The target is a DnaJ homologue subfamily C GRV2/DNAJC13 N-terminal domain-containing protein from Mesangiospermae.

Target sequence: VVKHSWRGRYRRILCIAASGVVTLDPTTLAVTNSYDFAADFDRAAPDPNGAAEFSLSVRSDGKGKFKAMRFSSPLRAGILTELHRLRPVHPVVEFPVLHLRRRTQEWAPFKIKVTSLGIELLEVHSGNLRWCLDFRDMDSPAILLLGDNYGRRSAEGGGFVLCPLYGRKSKAFMAASGSTNTLIISSLTKTAKSAIGLSLSIDNSQSMTAADFIARRG

Starting minibinder: NRRRRRRRRRLREIRKLRKRLKKYLKDQGIDDLRLVGKYLDDGSAVVFKTADGDAFFYQFEDDDDDEEEE

Backbone model:
Amino acid sequence: VVKHSWRGRYRRILCIAASGVVTLDPTTLAVTNSYDFAADFDRAAPDPNGAAEFSLSVRSDGKGKFKAMRFSSPLRAGILTELHRLRPVHPVVEFPVLHLRRRTQEWAPFKIKVTSLGIELLEVHSGNLRWCLDFRDMDSPAILLLGDNYGRRSAEGGGFVLCPLYGRKSKAFMAASGSTNTLIISSLTKTAKSAIGLSLSIDNSQSMTAADFIARRG
Amino acid sequence: NRRRRRRRRRLREIRKLRKRLKKYLKDQGIDDLRLVGKYLDDGSAVVFKTADGDAFFYQFEDDDDDEEEE
């Protein structure tokens, strides 16, 4: 990472451990700063205006006011993901959805939970986790829109597809209304941006139906 | 040619950094450091992870010095 201070810019190795955050001088490996999660760490956030910038709100020795320490890295999304895994950022929102089961071609009821890390798919009654996807592990495009049976805009909403990287299968979802589909998509894009500084891409140029999605099965 | 030289230099820097971090962790009583995940495709940054899940994030310098070979 690059640390940005009023005195200048300094390259640092950022270490994230279960107990806290340490910065090292990359030449000497001397500890330059150390922040315990329990005593010294408030939050981490992306700069809303910067492409690679983020801040840590921290203090020393469990004393005094939290101060913003500014950094930049091309690994920002991964850094903030690891920090939020150890120090979860809320709020968390849930939406009822239907999930399309490819094998049976049936829409089944679930809940989508949007977290600072990504998406969790929960069983309605048990609350058991059935599937998850971190925002940083989403493809480009991250989200595809489904059309109706005629492949075009539906007032009732066609649903959406979440697209993971690394050869993982995409999953199709549909809420009860087009407005709820839009709200879920907005929650995903806003949360990824505000939590980890990641802009999720949406491809709305396709006229893919649920039937087309199933037919693309390999 | 310039890209090939830059890539070789970057790989040497990554190997040196990994070795130095392994020594640092060994001095701390931790004897297990792995490179986990990939550095960015353009080679601008790297992450190393230990078996316990500690992560080390480093950003290399920009290669503006490659444009000015004296």
């Amino acid at each position: 990472v690059v640390k940005h201070s009023w005195r200048g810019r300094y390259r640092r190795i950022l270490c994230i451990a279960a107990s806290g955050v340490v910065t090292l001088d990359p030449t000497t490996l001397a500890v330059t700063n150390s922040y315990d999660f329990a005593a010294d760490f408030d939050r981490a956030a992306p700069d809303p205006n910067g492409a690679a910038e983020f801040s840590l709100s921290v203090r020393s020795d469990g004393k005094g006011k939290f101060k913003a320490m500014r950094f930049s890295s091309p690994l920002r999304a991964g850094i903030l993901t690891e920090l939020h895994r150890l120090r979860p950022v809320h709020p968390v929102v849930e939406f009822p959805v239907l999930h399309l089961r490819r094998r049976t071609q049936e829409w089944a009821p679930f809940k989508i939970k949007v977290t600072s890390l990504g998406i969790e798919l929960l069983e309605v009654h048990s609350g058991n986790l059935r599937w998850c996807l971190d925002f940083r592990d989403m493809d480009s495009p991250a989200i595809l829109l489904l059309g109706d049976n005629y492949g075009r805009r539906s007032a009732e909403g066609g649903g959406f597809v979440l697209c993971p990287l690394y050869g993982r299968k995409s999953k199709a979802f549909m809420a009860a209304s087009g407005s709820t589909n839009t709200l879920i998509i907005s929650s995903l894009t806003k949360t990824a941006k505000s939590a980890i500084g990641l802009s999720l891409s949406i491809d709305n140029s396709q006229s893919m139906t649920a039937a087309d999605f199933i037919a693309r099965r390999g | 040619n310039r890209r090939r030289r830059r890539r070789r230099r970057r790989l040497r820097e990554i190997r040196k950094l990994r070795k130095r971090l392994k020594k640092y962790l060994k001095d701390q009583g931790i004897d297990d450091l792995r490179l986990v995940g990939k550095y960015l495709d353009d080679g601008s940054a790297v992450v190393f992870k230990t078996a316990d899940g500690d992560a080390f994030f480093y950003q290399f310098e920009d290669d503006d010095d490659d444009e000015e070979e004296e």

All structures and binding effects described here come from computed models of the complex, not from measurements.

## Mutant 1: D54T and A55K

Q: What happens when D54T and A55K remove a negative charge and add a positive one in the binder's third strand?

A: The mutant is predicted to bind better and becomes the best design so far. Binder Thr54 touches target Ala17, as the aspartate did. Binder Lys55 keeps the backbone hydrogen bond to target Ile16 and takes over from binder Lys49 in a salt bridge with target Glu82. Binder Lys38 also pairs with target Asp137. These charge pairs may help, though neither mutation is tested alone.

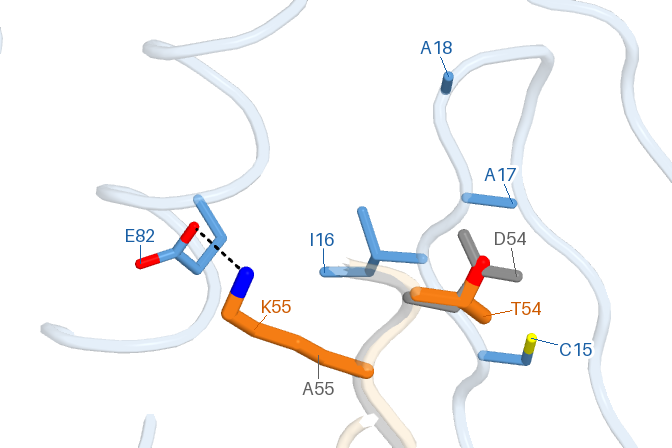
A55K and D54T near target Ile16, Ala17 and Glu82, with old side chains gray, new ones orange and target residues blue. Each close-up shows one of several predicted models, with close polar atoms joined by dashes; the text follows the consensus of the predictions, so the two can differ.

## Mutant 2: D41P, F56L and E61K

Q: How does F56L in the third strand fare alongside the loop mutations D41P and E61K?

A: Predicted binding is worse, so none is kept. Binder Phe56 lies against target Ile13, Cys15 and Leu24, and the smaller leucine no longer reaches Leu24, which may leave this hydrophobic patch underfilled. Binder position 41 has no stable contact either way, and position 61 stays against target Arg11.

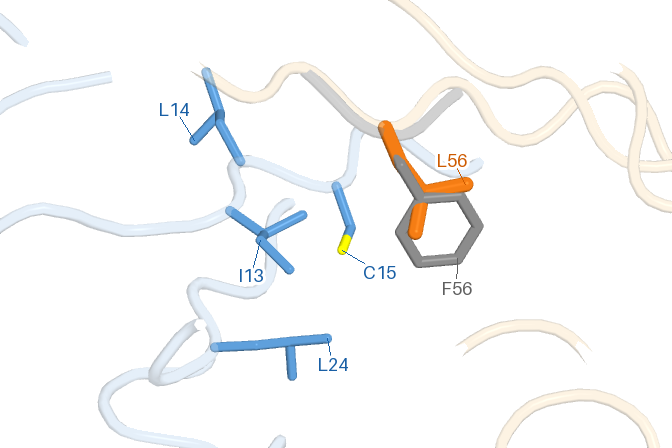
F56L beside target Ile13, Cys15 and Leu24.

## Mutant 3: F57R, Q59N and E61Y

Q: What follows from F57R and Q59N in the third strand, with E61Y just beyond it?

A: The combination is predicted to be severely damaging and is dropped. The mutant cannot be placed reliably on the target, so its contacts are unknown. Beforehand, binder Phe57 nestles among target Ile16, Leu75 and Ile79, while binder Gln59 and Glu61 meet target Arg11. Putting a charged arginine in Phe57's nonpolar site is a plausible cause, although the other mutations may contribute.

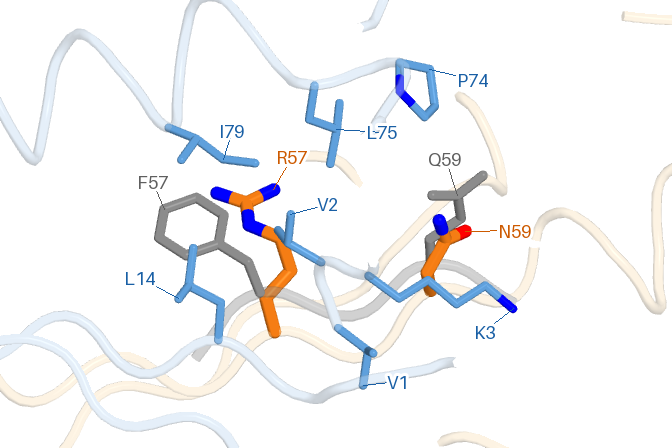
F57R and Q59N, with target residues including Leu14, Pro74, Leu75 and Ile79.

## Mutant 4: Y24W and E61K

Q: What does Y24W in the binder's helix do together with E61K?

A: Predicted binding is about the same, and the best design so far stands. Like the tyrosine, binder Trp24 covers target Leu24 and Leu29, and it adds a hydrogen bond to the Leu29 backbone. However, binder Lys61 brings a positive charge near target Arg11, and binder Lys38 loses its salt bridge. Gains and losses may cancel.

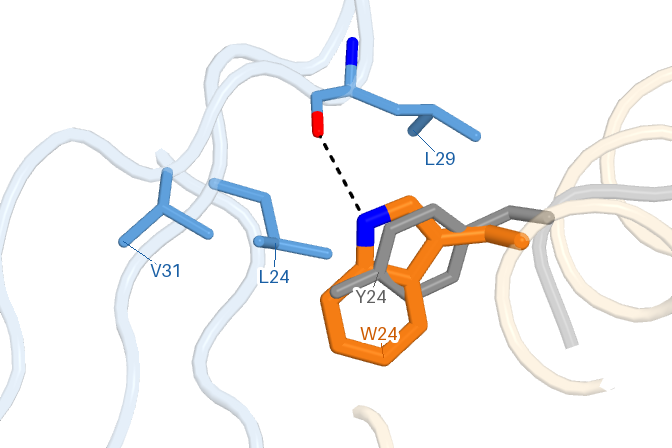
Y24W among target Leu24, Leu29 and Val31.

## Mutant 5: R20S, L21A and Q59E

Q: What if R20S and L21A shorten neighbouring helix side chains while Q59E adds a charge to the third strand?

A: This mutant is predicted to bind far worse and is discarded. Binder Ser20 still touches target Leu29 but lacks the arginine's hydrogen bonds to the backbone of target Pro26 and Thr27. Binder Ala21 loses the leucine's contact with that same Leu29. Binder Glu59 gains hydrogen bonds to target Val1 and Ser73, so the loosened helix seems the likelier cause.

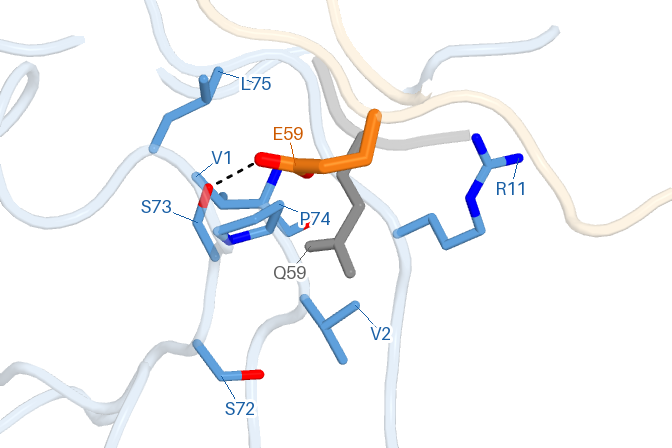
Q59E near target Val1, Arg11, Ser73 and Pro74.

## Mutant 6: L21V, K38W and K55N

Q: How does the design respond to L21V in the helix, K38W in the first strand and K55N in the third?

A: Together they are predicted to be tolerated, with no clear gain, and are not kept. Binder Val21 only grazes target Leu29, and the lysines' salt bridges to target Asp137 and Glu82 disappear, although binder Asn55 preserves the backbone pairing. New contacts from binder Leu40 and Val47 to target Leu75 may compensate.

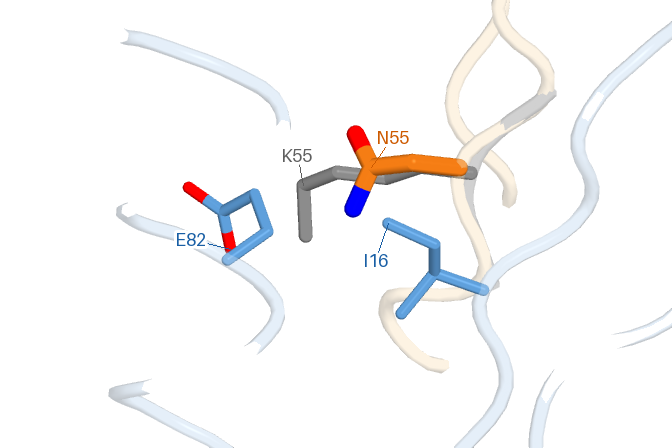
K55N next to target Ile16 and Glu82.

## Mutant 7: K38E and F56L

Q: What is the effect of pairing the charge reversal K38E with F56L?

A: The pair is predicted to be damaging and is set aside. Binder Glu38 forms a salt bridge with target Arg136, replacing the lysine's bridge to target Asp137 and contact with target Tyr166. Binder Leu56 again falls short of target Leu24. Sharing that loss with mutant 2 makes it a suspect, without proving it responsible.

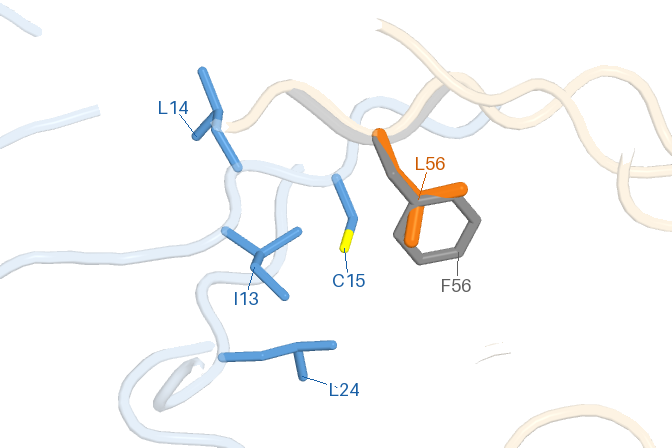
F56L with target Ile13, Leu14, Cys15 and Leu24.

## Mutant 8: T54M and E61Q

Q: What comes of T54M in the third strand and E61Q in the following loop?

A: Little changes in predicted binding, so neither is adopted. The longer binder Met54 reaches target Cys15 as well as Ala17, and binder Gln61 remains against target Arg11. Binder Leu40 gains nonpolar contacts while Lys38 loses its salt bridge, apparently for no net benefit.

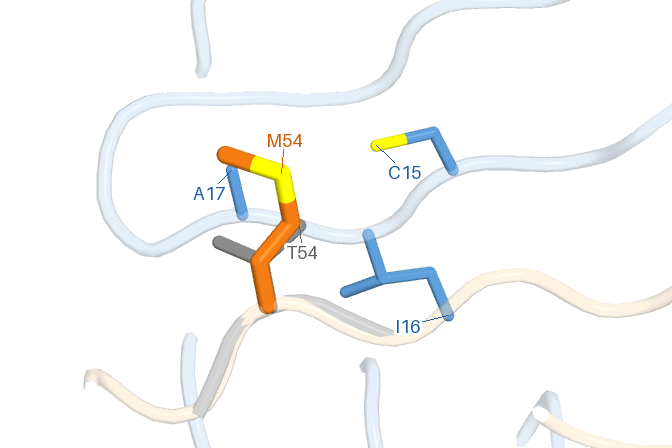
T54M alongside target Cys15, Ile16 and Ala17.

## Mutant 9: Y24W, R34P and E61K

Q: What happens when the loop mutation R34P joins Y24W and E61K?

A: The set is predicted to be advantageous, and all three are carried forward. Binder Trp24 again covers target Leu24 and Leu29 and bonds to the Leu29 backbone, while binder Lys61 rests against target Arg11. Binder Leu40 now meets target Pro74 and Leu75.

Only R34P separates this from mutant 4, yet neither arginine nor proline at that position steadily touches the target. Proline restricts the backbone and may steady the loop, but its contacts offer no explanation.

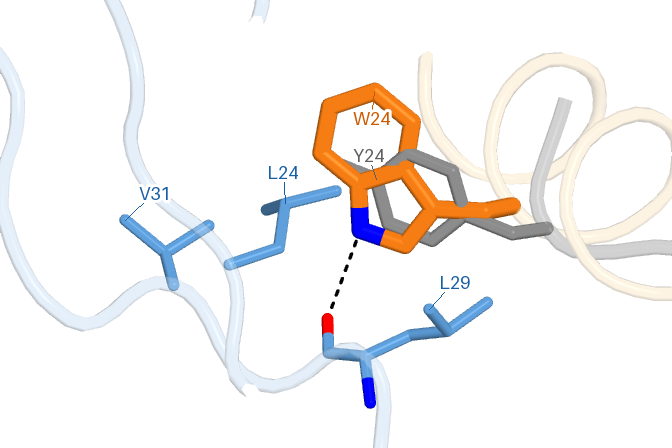
Y24W beside target Leu24, Leu29 and Val31.

## Mutant 10: I30E and V47T

Q: How do two polar replacements fare, I30E in a loop and V47T in the second strand?

A: They are predicted to be roughly neutral and are not retained. Binder position 30 has no lasting target contact in either form. Binder Thr47 only brushes target Leu75, against which the valine sat, suggesting that this contact is dispensable.

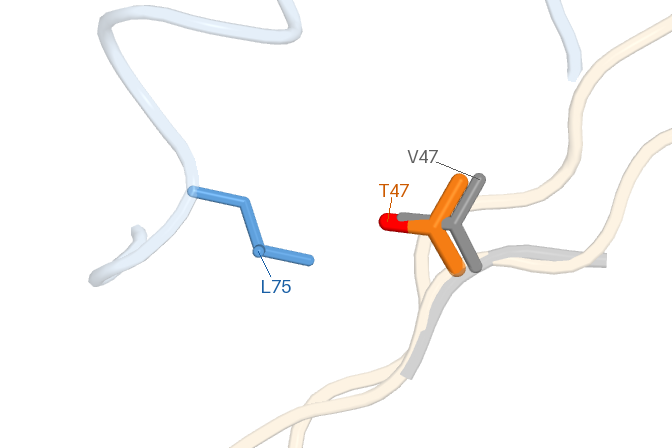
V47T near target Leu75.

## Mutant 11: K26R and E70Q

Q: What about K26R in the helix and E70Q at the C-terminus?

A: Modelled binding stays about level, and the best design so far is unchanged. Neither binder position engages the target consistently, before or after mutation, which fits the lack of effect.

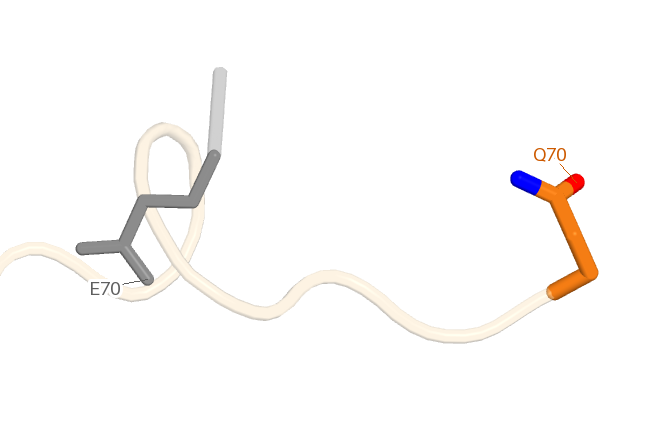
E70Q, with the earlier binder superimposed on the new pose and no target residue near enough to draw.

## Mutant 12: D52G and F56L

Q: How does F56L behave when combined with the loop mutation D52G?

A: The pair is predicted to be tolerated, without an advantage, and is not kept. Binder position 52 makes no stable contact. In this background binder Phe56 touches only target Ile13 and Cys15, and leucine does the same. Binder Trp24 already covers target Leu24 and now spreads to target Cys15 and Val22, perhaps making up for the smaller side chain as tyrosine could not.

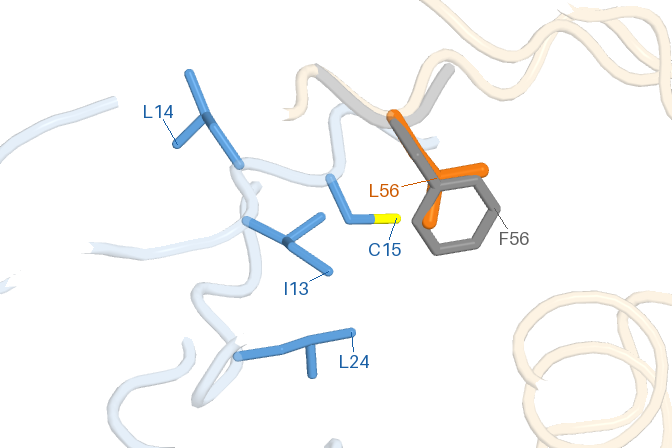
F56L near target Ile13, Cys15 and Leu24.

## Mutant 13: I30E and D64A

Q: What results when I30E adds an acidic loop residue and D64A removes one from the tail?

A: No real change in binding is predicted, and both are left behind. Neither the old nor the new side chains hold steady contacts with the target, so the moved charge probably has little to act on.

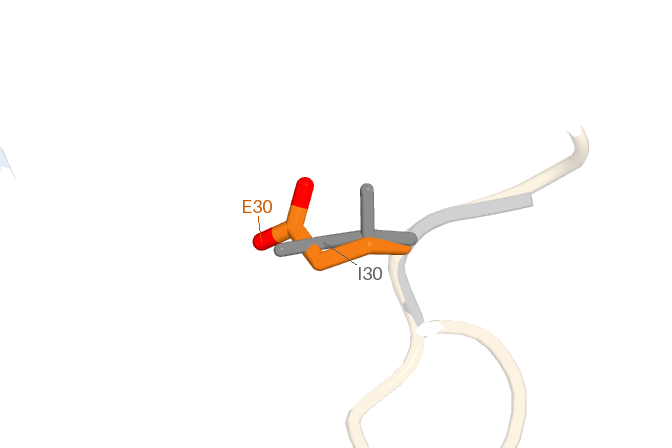
I30E, with no target residue close enough to show.

## Mutant 14: L40S and F56L

Q: What does the loop mutation L40S do in company with F56L?

A: This mutant is predicted to bind better and becomes the best design so far. Binder Ser40 keeps the leucine's contacts with target Pro74 and Leu75, and binder Ala45 gains one with Pro74. Binder Leu56 holds target Ile13 and Cys15, while binder Trp24 extends to target Cys15 and Val22 but gives up its hydrogen bond. Mutant 12 showed similar tryptophan packing without a gain, hinting that serine helps the binder settle, though L40S is never tested alone.

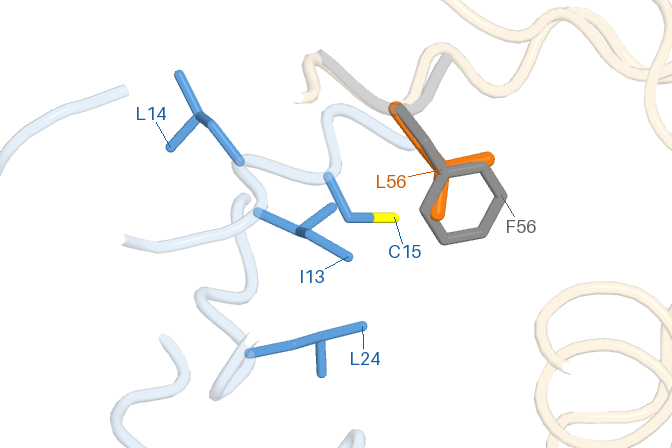
F56L amid target Ile13, Leu14, Cys15 and Leu24.

## Mutant 15: R20N and D42L

Q: Where do R20N in the helix and D42L in a loop take the design?

A: Predicted binding is far worse, and the pair is rejected. Binder Asn20 loses the arginine's hydrogen bond to the backbone of target Thr27 and scarcely reaches target Leu29. Binder Leu42 lacks the aspartate's faint contact with target Pro74, and binder Trp24 withdraws from target Cys15 and Val22. As in mutant 5, shortening binder Arg20 may loosen the helix, although neither mutant isolates that change.

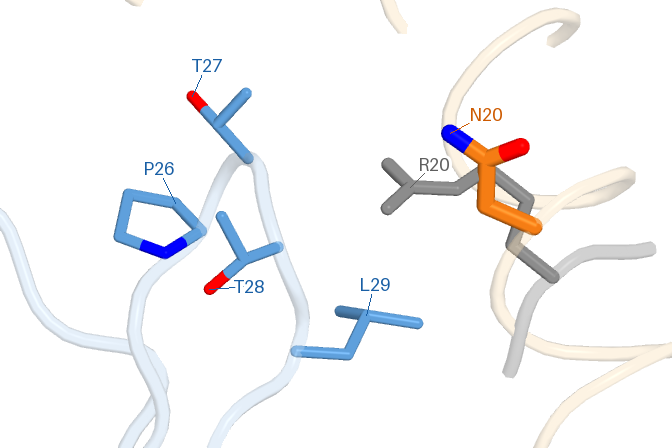
R20N by target Pro26, Thr27, Thr28 and Leu29.

## What the predictions favor

The best design overall is mutant 14, predicted to bind far better than the start, with a confidently modelled interface. It carries Y24W, R34P, L40S, D54T, A55K, F56L and E61K.

Final sequence: NRRRRRRRRRLREIRKLRKRLKKWLKDQGIDDLPLVGKYSDDGSAVVFKTADGTKLFYQFKDDDDDEEEE

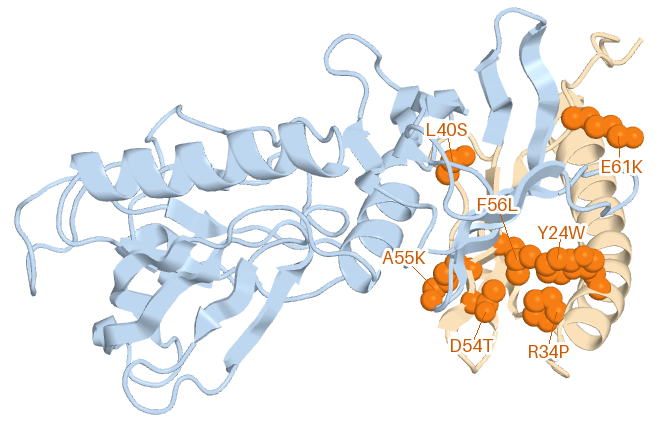
The final complex, with the target pale blue, the binder pale orange and side chains that differ from the start as orange spheres.

The predictions favor a binder strand whose backbone, at positions 55, 57 and 59, hydrogen bonds to target Ile16, Leu14 and Arg11. A large nonpolar side chain, binder Phe57, suits the site formed by target Ile16, Leu75 and Ile79.

On the binder's helix, they favor a long hydrogen bond donor, Arg20, reaching the target's Thr27 backbone, and a nonpolar residue at 21 against target Leu29. Binder positions 24 and 56 appear to share a hydrophobic patch and are best chosen together: leucine at 56 is accommodated with tryptophan at 24.

Near target Pro74 and Leu75, the small binder residues Ser40 and Ala45 suffice. Binder Lys38 and Lys55 complement target Asp137 and Glu82, though those salt bridges appear replaceable, and binder Pro34 seems to help indirectly.

The changes to avoid, each inferred from combined mutations, are shortening binder Arg20, placing a charge at binder position 57, and shrinking binder Phe56 while position 24 is still tyrosine.